User: How can a small protein grip a site that mixes oily side chains, exposed backbone and scattered charges, when every polar group it buries must give up water? The target is a peptidyl-prolyl cis-trans isomerase from a Candidatus Woesearchaeota archaeon, paired with an 82-residue minibinder.

Target: MNDQKAKNGNKVTVHYTGMFEDGRQFDSSQGKEPLTFTIGKVEVVQGFENAVTGMLEGEEKTVTIKPEQAYGIHDPNLRRQVPKNVLPAGQKLEKGMVLGIKMSAGQTFPATVTEYTNDNVTIDLNHPLAGKTLTFRIKLLKIE

Starting binder: QNFDFYLSLSKGEYIDFDDEEDFVEFIEILLSRLKKGNLKPSAARYLYIQAKKSTKNRKMSEKEIKVLEEFREAILEKEAEQ

A model of the two together, with the target as the first chain:
């Protein structure tokens, strides 16, 4: 029975809208597949997981999450210098562009170019929203 | 500039790490930094989420599964200490 509150170990399905402090939307599941995750499996940012924990099915709430529990304070140790020769030949670089870092088995991580020289490029693995306070409107659709 | 601009990706722009050993080594570096206090838990959580997503459409090796589980547990441990 789903009269219980969402808790660690539950698989939950939500719709959400993510906004900056000024109300501008940066992401939403509206008109898309809802987000499904398991609480306690480190599948979403901590503040979002904490906000869903304790919700009832059908409940809607709005939460404001400081960077420490969202995408983090910008961590300078996540900058990595790599040789330019790992990039496709002829790729023009621009400061601020986002590259995909291909891991084994062909999946990619997004990384931002912060600096480059003739021989190297500096990439930043921080989320682009690191350092930002974020507001989420969350509706819990289903607890499993 | 808004943050949606920074999330627009060109799919032809890859930095290719070698195979399974590169993935495992990358996660082990993150795990080590987290345990030593040189990686903030919120950053570790984000990177774990991205690493897990990167394996969504493939079968992970036993080594990849093990190192990701170790990283996840360390994240939870560090967050509990806050």
């Amino acid at each position: 029975m789903n009269d219980q509150k969402a808790k660690n170990g539950n698989k939950v399905t939500v719709h959400y809208t993510g906004m900056f402090e000024d109300g501008r939307q940066f992401d939403s599941s509206q008109g898309k597949e809802p987000l499904t995750f398991t609480i306690g499996k480190v599948e979403v940012v901590q503040g979002f997981e904490n906000a869903v924990t304790g919700m009832l099915e059908g409940e809607e709430k709005t939460v404001t999450i400081k960077p420490e529990q969202a995408y983090g304070i910008h961590d300078p140790n996540l900058r990595r210098q790599v040789p330019k020769n790992v990039l496709p030949a002829g790729q023009k670089l621009e400061k601020g562009m986002v590259l995909g870092i291909k891991m084994s088995a062909g999946q990619t991580f997004p990384a931002t170019v912060t600096e480059y020289t003739n021989d190297n490029v500096t990439i930043d693995l921080n989320h682009p929203l690191a350092g930002k306070t974020l507001t989420f409107r969350i509706k819990l659709l289903k607890i499993e | 500039q808004n943050f949606d601009f920074y999330l627009s990706l060109s799919k032809g722009e890859y930095i290719d790490f070698d195979d399974e050993e590169d993935f495992v080594e990358f996660i082990e570096i993150l795990l080590s930094r987290l345990k030593k206090g040189n990686l903030k838990p919120s950053a570790a959580r984000y990177l774990y989420i991205q690493a897990k997503k990167s394996t969504k459409n493939r079968k992970m090796s036993e080594k990849e599964i093990k190192v990701l589980e170790e990283f996840r547990e360390a994240i939870l441990e560090k967050e509990a200490e806050q």

Expert: It must match shape and chemistry together. All structures and binding effects discussed here are computed, not measured.

User: The first trial is D4->L + L47->N + E79->I. Binder D4 has no stable partner, while L47 rests on target L78 and E79 on target Q46. What happens?

Expert: Predicted affinity is much lower, and no reliable pose emerges. Putting polar asparagine against a leucine may hurt, but the mutations aren't separated.

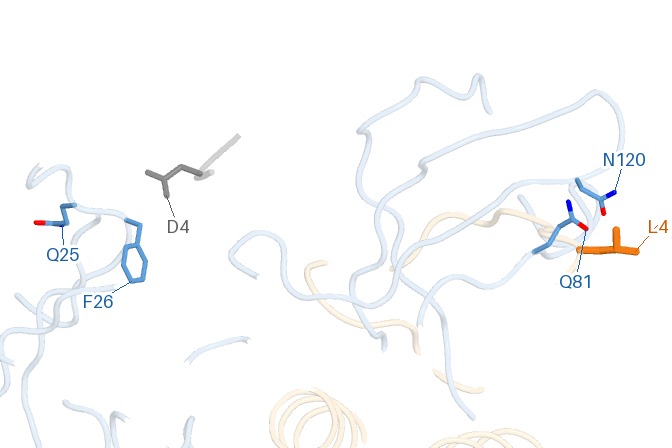
D4->L overlaid on the earlier pose near target Q25 and F26, with the old side chain gray, the new orange and target residues blue. These views use one predicted model apiece and draw its polar contacts as dashes; a bond that most other predictions lack is treated as absent in the text.

User: Back on the starting design, what about R33->K in helix 2? The arginine hydrogen-bonds to target N77's backbone.

Expert: Predicted affinity is about the same, so R33 stays. Lysine only grazes N77, suggesting that bond contributes little.

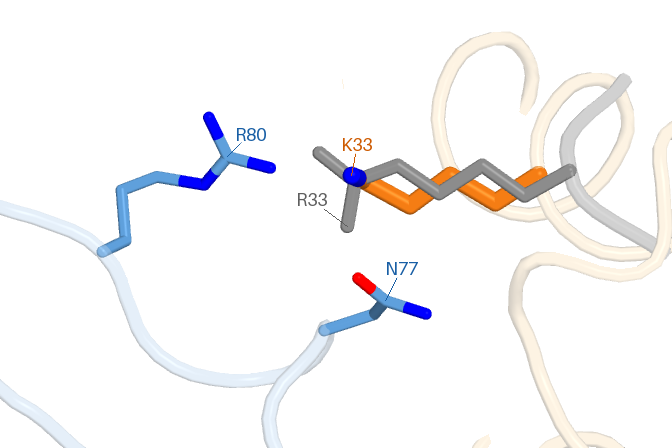
R33->K beside target N77 and R80.

User: And F3->A + Y14->F + F17->L? F3 touches target F20, Y14 touches target T108, and F17 meets target I101 and M103 while pairing backbones with K102.

Expert: There is little change in predicted affinity, and none is kept. A3 and L17 disengage, while the binder shifts and F14 meets target L87 and I101, perhaps compensating.

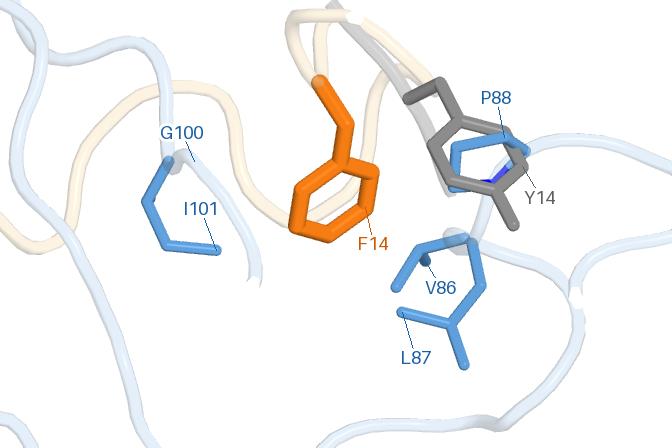
Y14->F near target L87 and I101, with the old binder overlaid on the new pose.

User: What does I29->E do? This helix 2 residue has no lasting target contact.

Expert: Predicted affinity is much higher, making this the running best. E29 has no steady partner either, but the binder repositions, bringing its Y14 onto target V98 and its I15 onto target P88 and Q91. The benefit may be indirect; local contacts don't explain it.

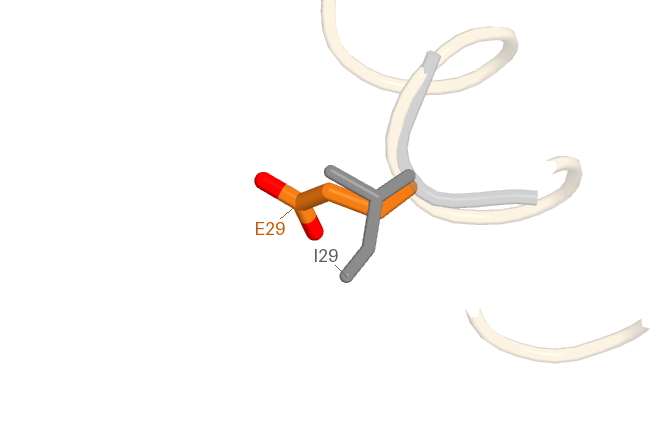
I29->E, with no target residue near enough to draw.

User: With E29 carried forward, how about E64->K in helix 4? The glutamate just brushes target A105.

Expert: It gives much lower predicted affinity. K64 finds no partner, and the shifted binder loses F5 and Y6 contacts with target P128 and H127. Reversing the charge may disfavor the earlier orientation.

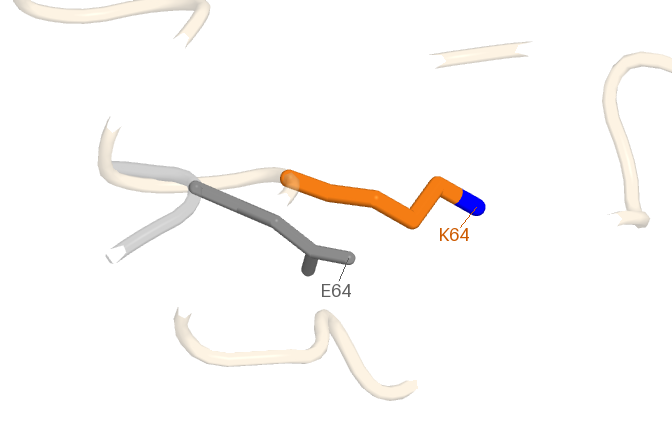
E64->K, with the old binder overlaid on the new pose and no target residue nearby.

User: Consider S42->T + L47->I + Y48->F in helix 3. S42 skims the target loop around E68, L47 contacts target L78 and F109, and Y48 contacts target V42.

Expert: Predicted affinity falls sharply. T42 meets E68 and F48 retains V42, but I47 loses F109 and the pose moves. Two added beta-branched residues may fit this helix poorly.

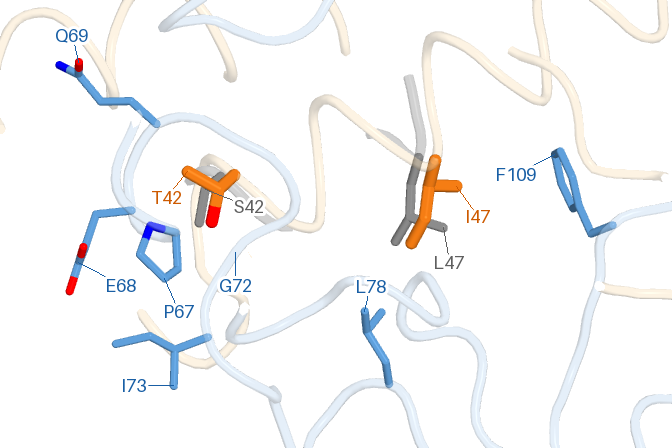
S42->T + L47->I near target E68, L78 and F109.

User: What about Y46->K, also in helix 3? The tyrosine lies against target H127.

Expert: Predicted affinity is far lower, with no dependable pose. A flexible, charged chain probably cannot replace the ring's broad packing surface.

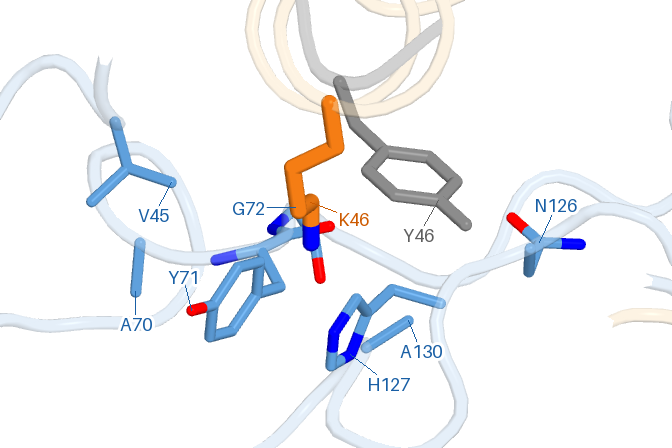
Y46->K overlaid on the earlier pose near target Y71 and H127.

User: And F23->L in helix 2? F23 touches target M103, A105 and Q107, and its backbone bonds to target S104.

Expert: Predicted affinity holds level, and F23 stays. Leucine preserves those contacts, so the ring seems dispensable.

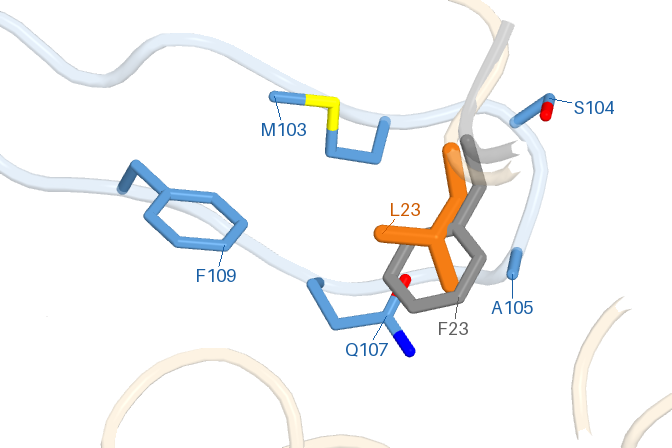
F23->L among target M103, S104, A105 and Q107.

User: How does D19->N + R33->K + L39->T fare? D19 grazes target V86 and K102, R33 bonds to target N77, and loop residue L39 covers target L78.

Expert: Much lower predicted affinity results. All three lose contact as the binder shifts. Since R33->K alone is tolerated, losing the leucine pairing is a plausible cause, though not an isolated one.

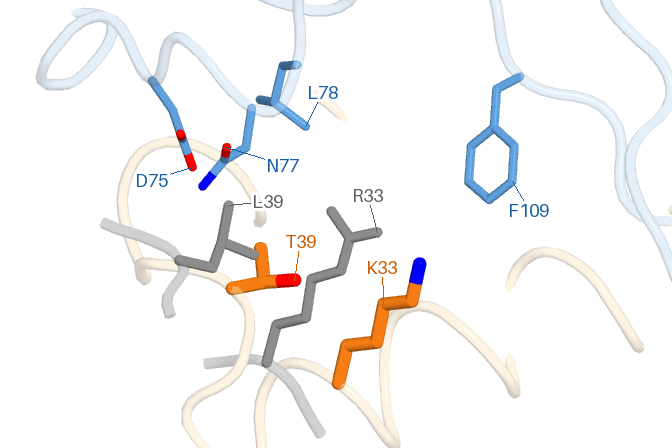
L39->T + R33->K near target D75, N77 and L78.

User: What of F5->Y + L7->Q + A43->P? In helix 1, F5 touches target P128 and L7 has no steady partner; in helix 3, A43 brushes target D75 and L78.

Expert: Predicted affinity is higher, and all three join the running best. Y5 spreads across target H127, P128 and L129, Q7 stays free, and P43 makes only glancing contacts. Binder S42 gains a hydrogen bond to target E68's backbone. Broader ring packing or proline steadying the helix's start could contribute.

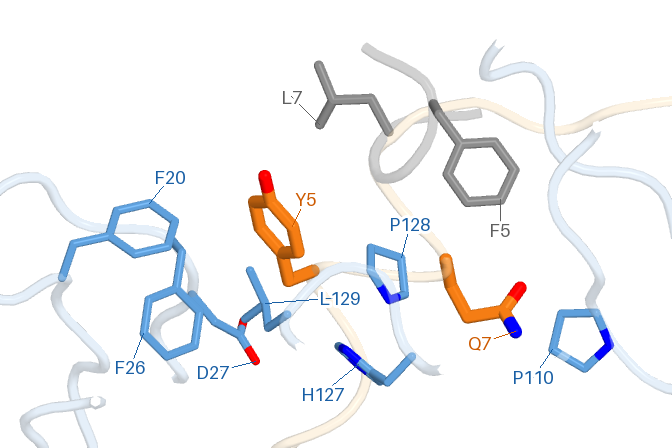
F5->Y + L7->Q near target H127, P128 and L129, with the old binder overlaid on the new pose.

User: From there, what about Q1->S + F3->L + D16->I? Q1 touches target L35, F3 now meets target Y71, and D16 grazes target V86 and K102.

Expert: Predicted affinity hardly moves, so none carries forward. S1 and L3 lose their packing while I16 settles against K102, possibly an even trade.

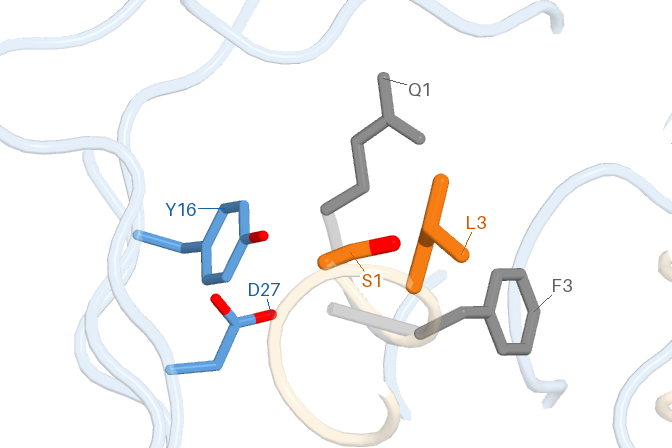
F3->L + Q1->S near target Y16 and D27, with the old binder overlaid on the new pose.

User: And F23->L + Y46->R + L76->A? F23 contacts target S104, Q107 and F109, Y46 meets target Y71 and H127, and L76 covers target V42.

Expert: This leaves predicted affinity far lower. R46 keeps both neighbors and bonds to target L125's backbone, L23 trades F109 for target M103, and A76 loses V42. With F23->L tolerated earlier, the added charge or lost valine contact seems likelier to blame.

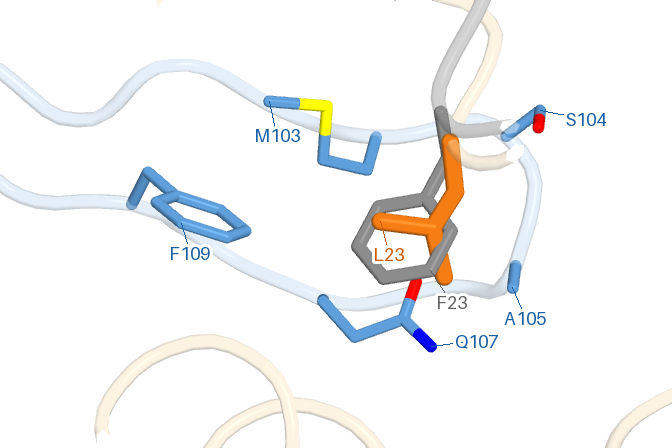
F23->L near target M103, Q107 and F109.

User: What follows from Q1->E + Y6->R + E79->K? Q1 touches target L35, Y6 spans target V98, P110, H127 and P128, and E79 meets target Q46.

Expert: Predicted affinity drops steeply, although K79 forms a salt bridge with target E49. E1 only brushes target R24, and R6 sits near positively charged target K32. Lost ring packing and repulsion probably outweigh the bridge.

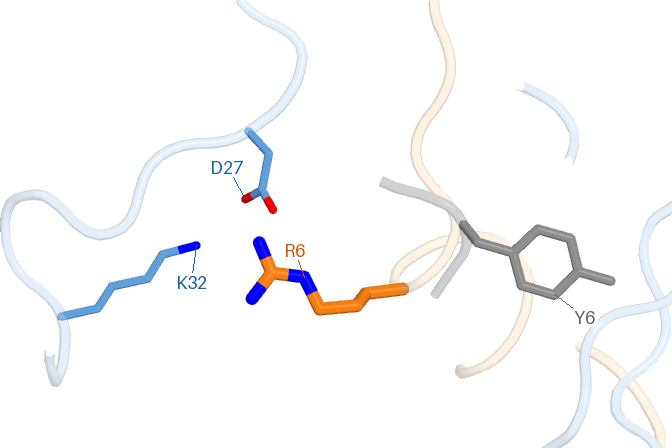
Y6->R near target D27 and K32, with the old binder overlaid on the new pose.

User: How about D18->M? This loop residue lightly touches target K102, M103 and S104.

Expert: Predicted affinity is essentially unchanged, and D18 remains. Methionine merely grazes K102, apparently finding nowhere to bury itself.

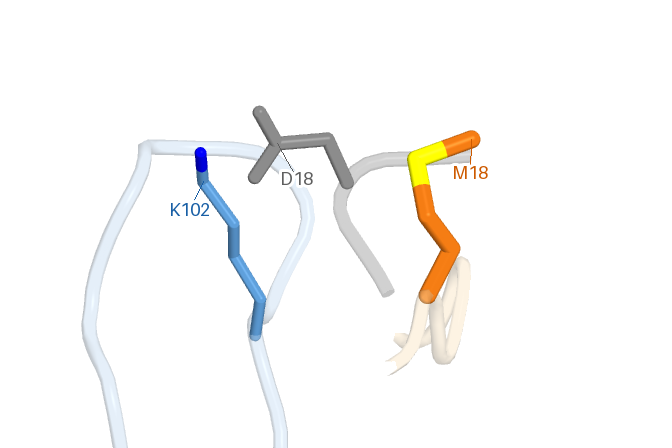
D18->M beside target K102, with the old binder overlaid on the new pose.

User: And D16->I alone, on the binder's strand, where aspartate skims target V86 and K102?

Expert: The variant has similar predicted affinity and isn't kept. I16 meets target I101 and pairs backbones with K102, but binder F17 loses target V82 and V86, perhaps cancelling the gain.

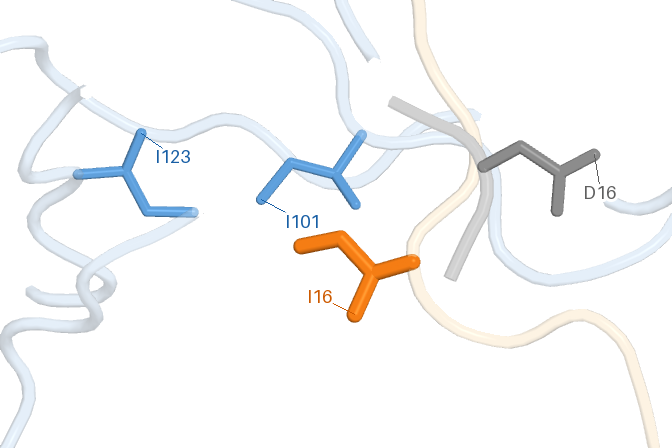
D16->I near target I101 and I123, with the old binder overlaid on the new pose.

User: What about L39->V + Y46->M + E79->D? L39 touches target L78, Y46 target Y71 and H127, and E79 target Q46.

Expert: Predicted affinity is lower. V39 and M46 keep their partners, with M46 adding target V45, but D79 scarcely reaches Q46 and the pose shifts. Smaller side chains may fit less snugly.

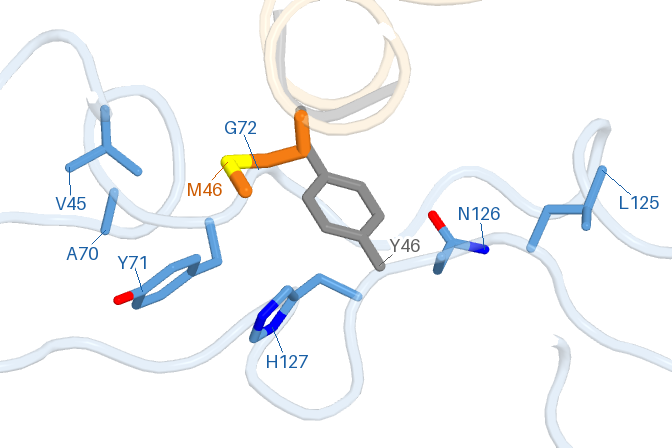
Y46->M among target V45, Y71 and H127.

User: And N2->G? This N-terminal loop residue brushes target Y16 and L35.

Expert: Predicted affinity stays about level, so N2 remains. Glycine also makes only faint contacts, suggesting little depends on this side chain.

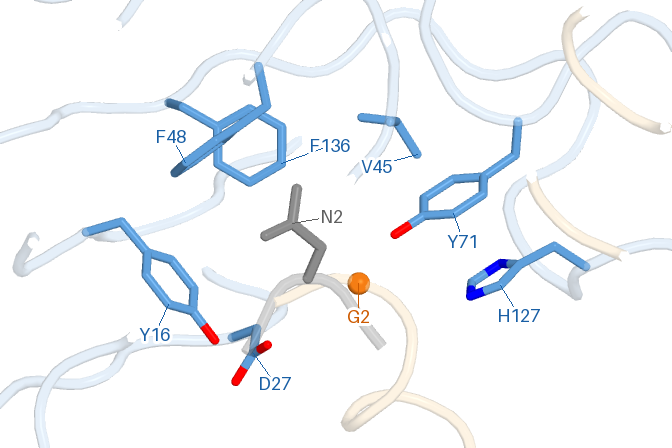
N2->G near target Y16, D27, Y71 and H127.

User: Which design is best overall?

Expert: The one carrying F5->Y + L7->Q + I29->E + A43->P, with much higher predicted affinity than the start and a confidently modelled interface.

Its sequence: QNFDYYQSLSKGEYIDFDDEEDFVEFIEELLSRLKKGNLKPSPARYLYIQAKKSTKNRKMSEKEIKVLEEFREAILEKEAEQ

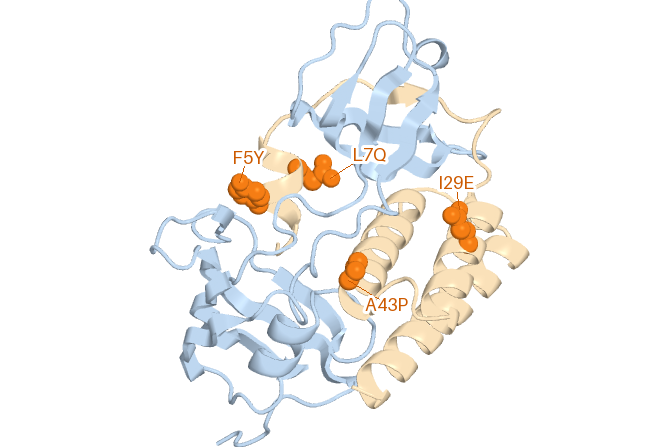
The final complex, with the target pale blue, the binder pale orange and mutated side chains as orange spheres.

User: What does this target want from a binder?

Expert: The predictions favor aromatic rings at binder positions 5, 6 and 46, around target H127. They favor hydrophobic cover elsewhere: binder L39 and L47 on target L78, binder F26 on target M103 and F109, and binder Y48, I49 and L76 on target V42. Binder I15 and F17 add oily contacts while pairing backbones along target G100 to K102, and position 23 accepts phenylalanine or leucine.

In the final model, binder E29 forms a salt bridge with target R80, absent when that mutation first appears, and binder R45 bridges to target E49.

The predictions argue against lysine at binder positions 46 and 64. Less certainly, because those mutations come in groups, they disfavor arginine at 6 or 46, polar residues at 39 or 47, and alanine at 76.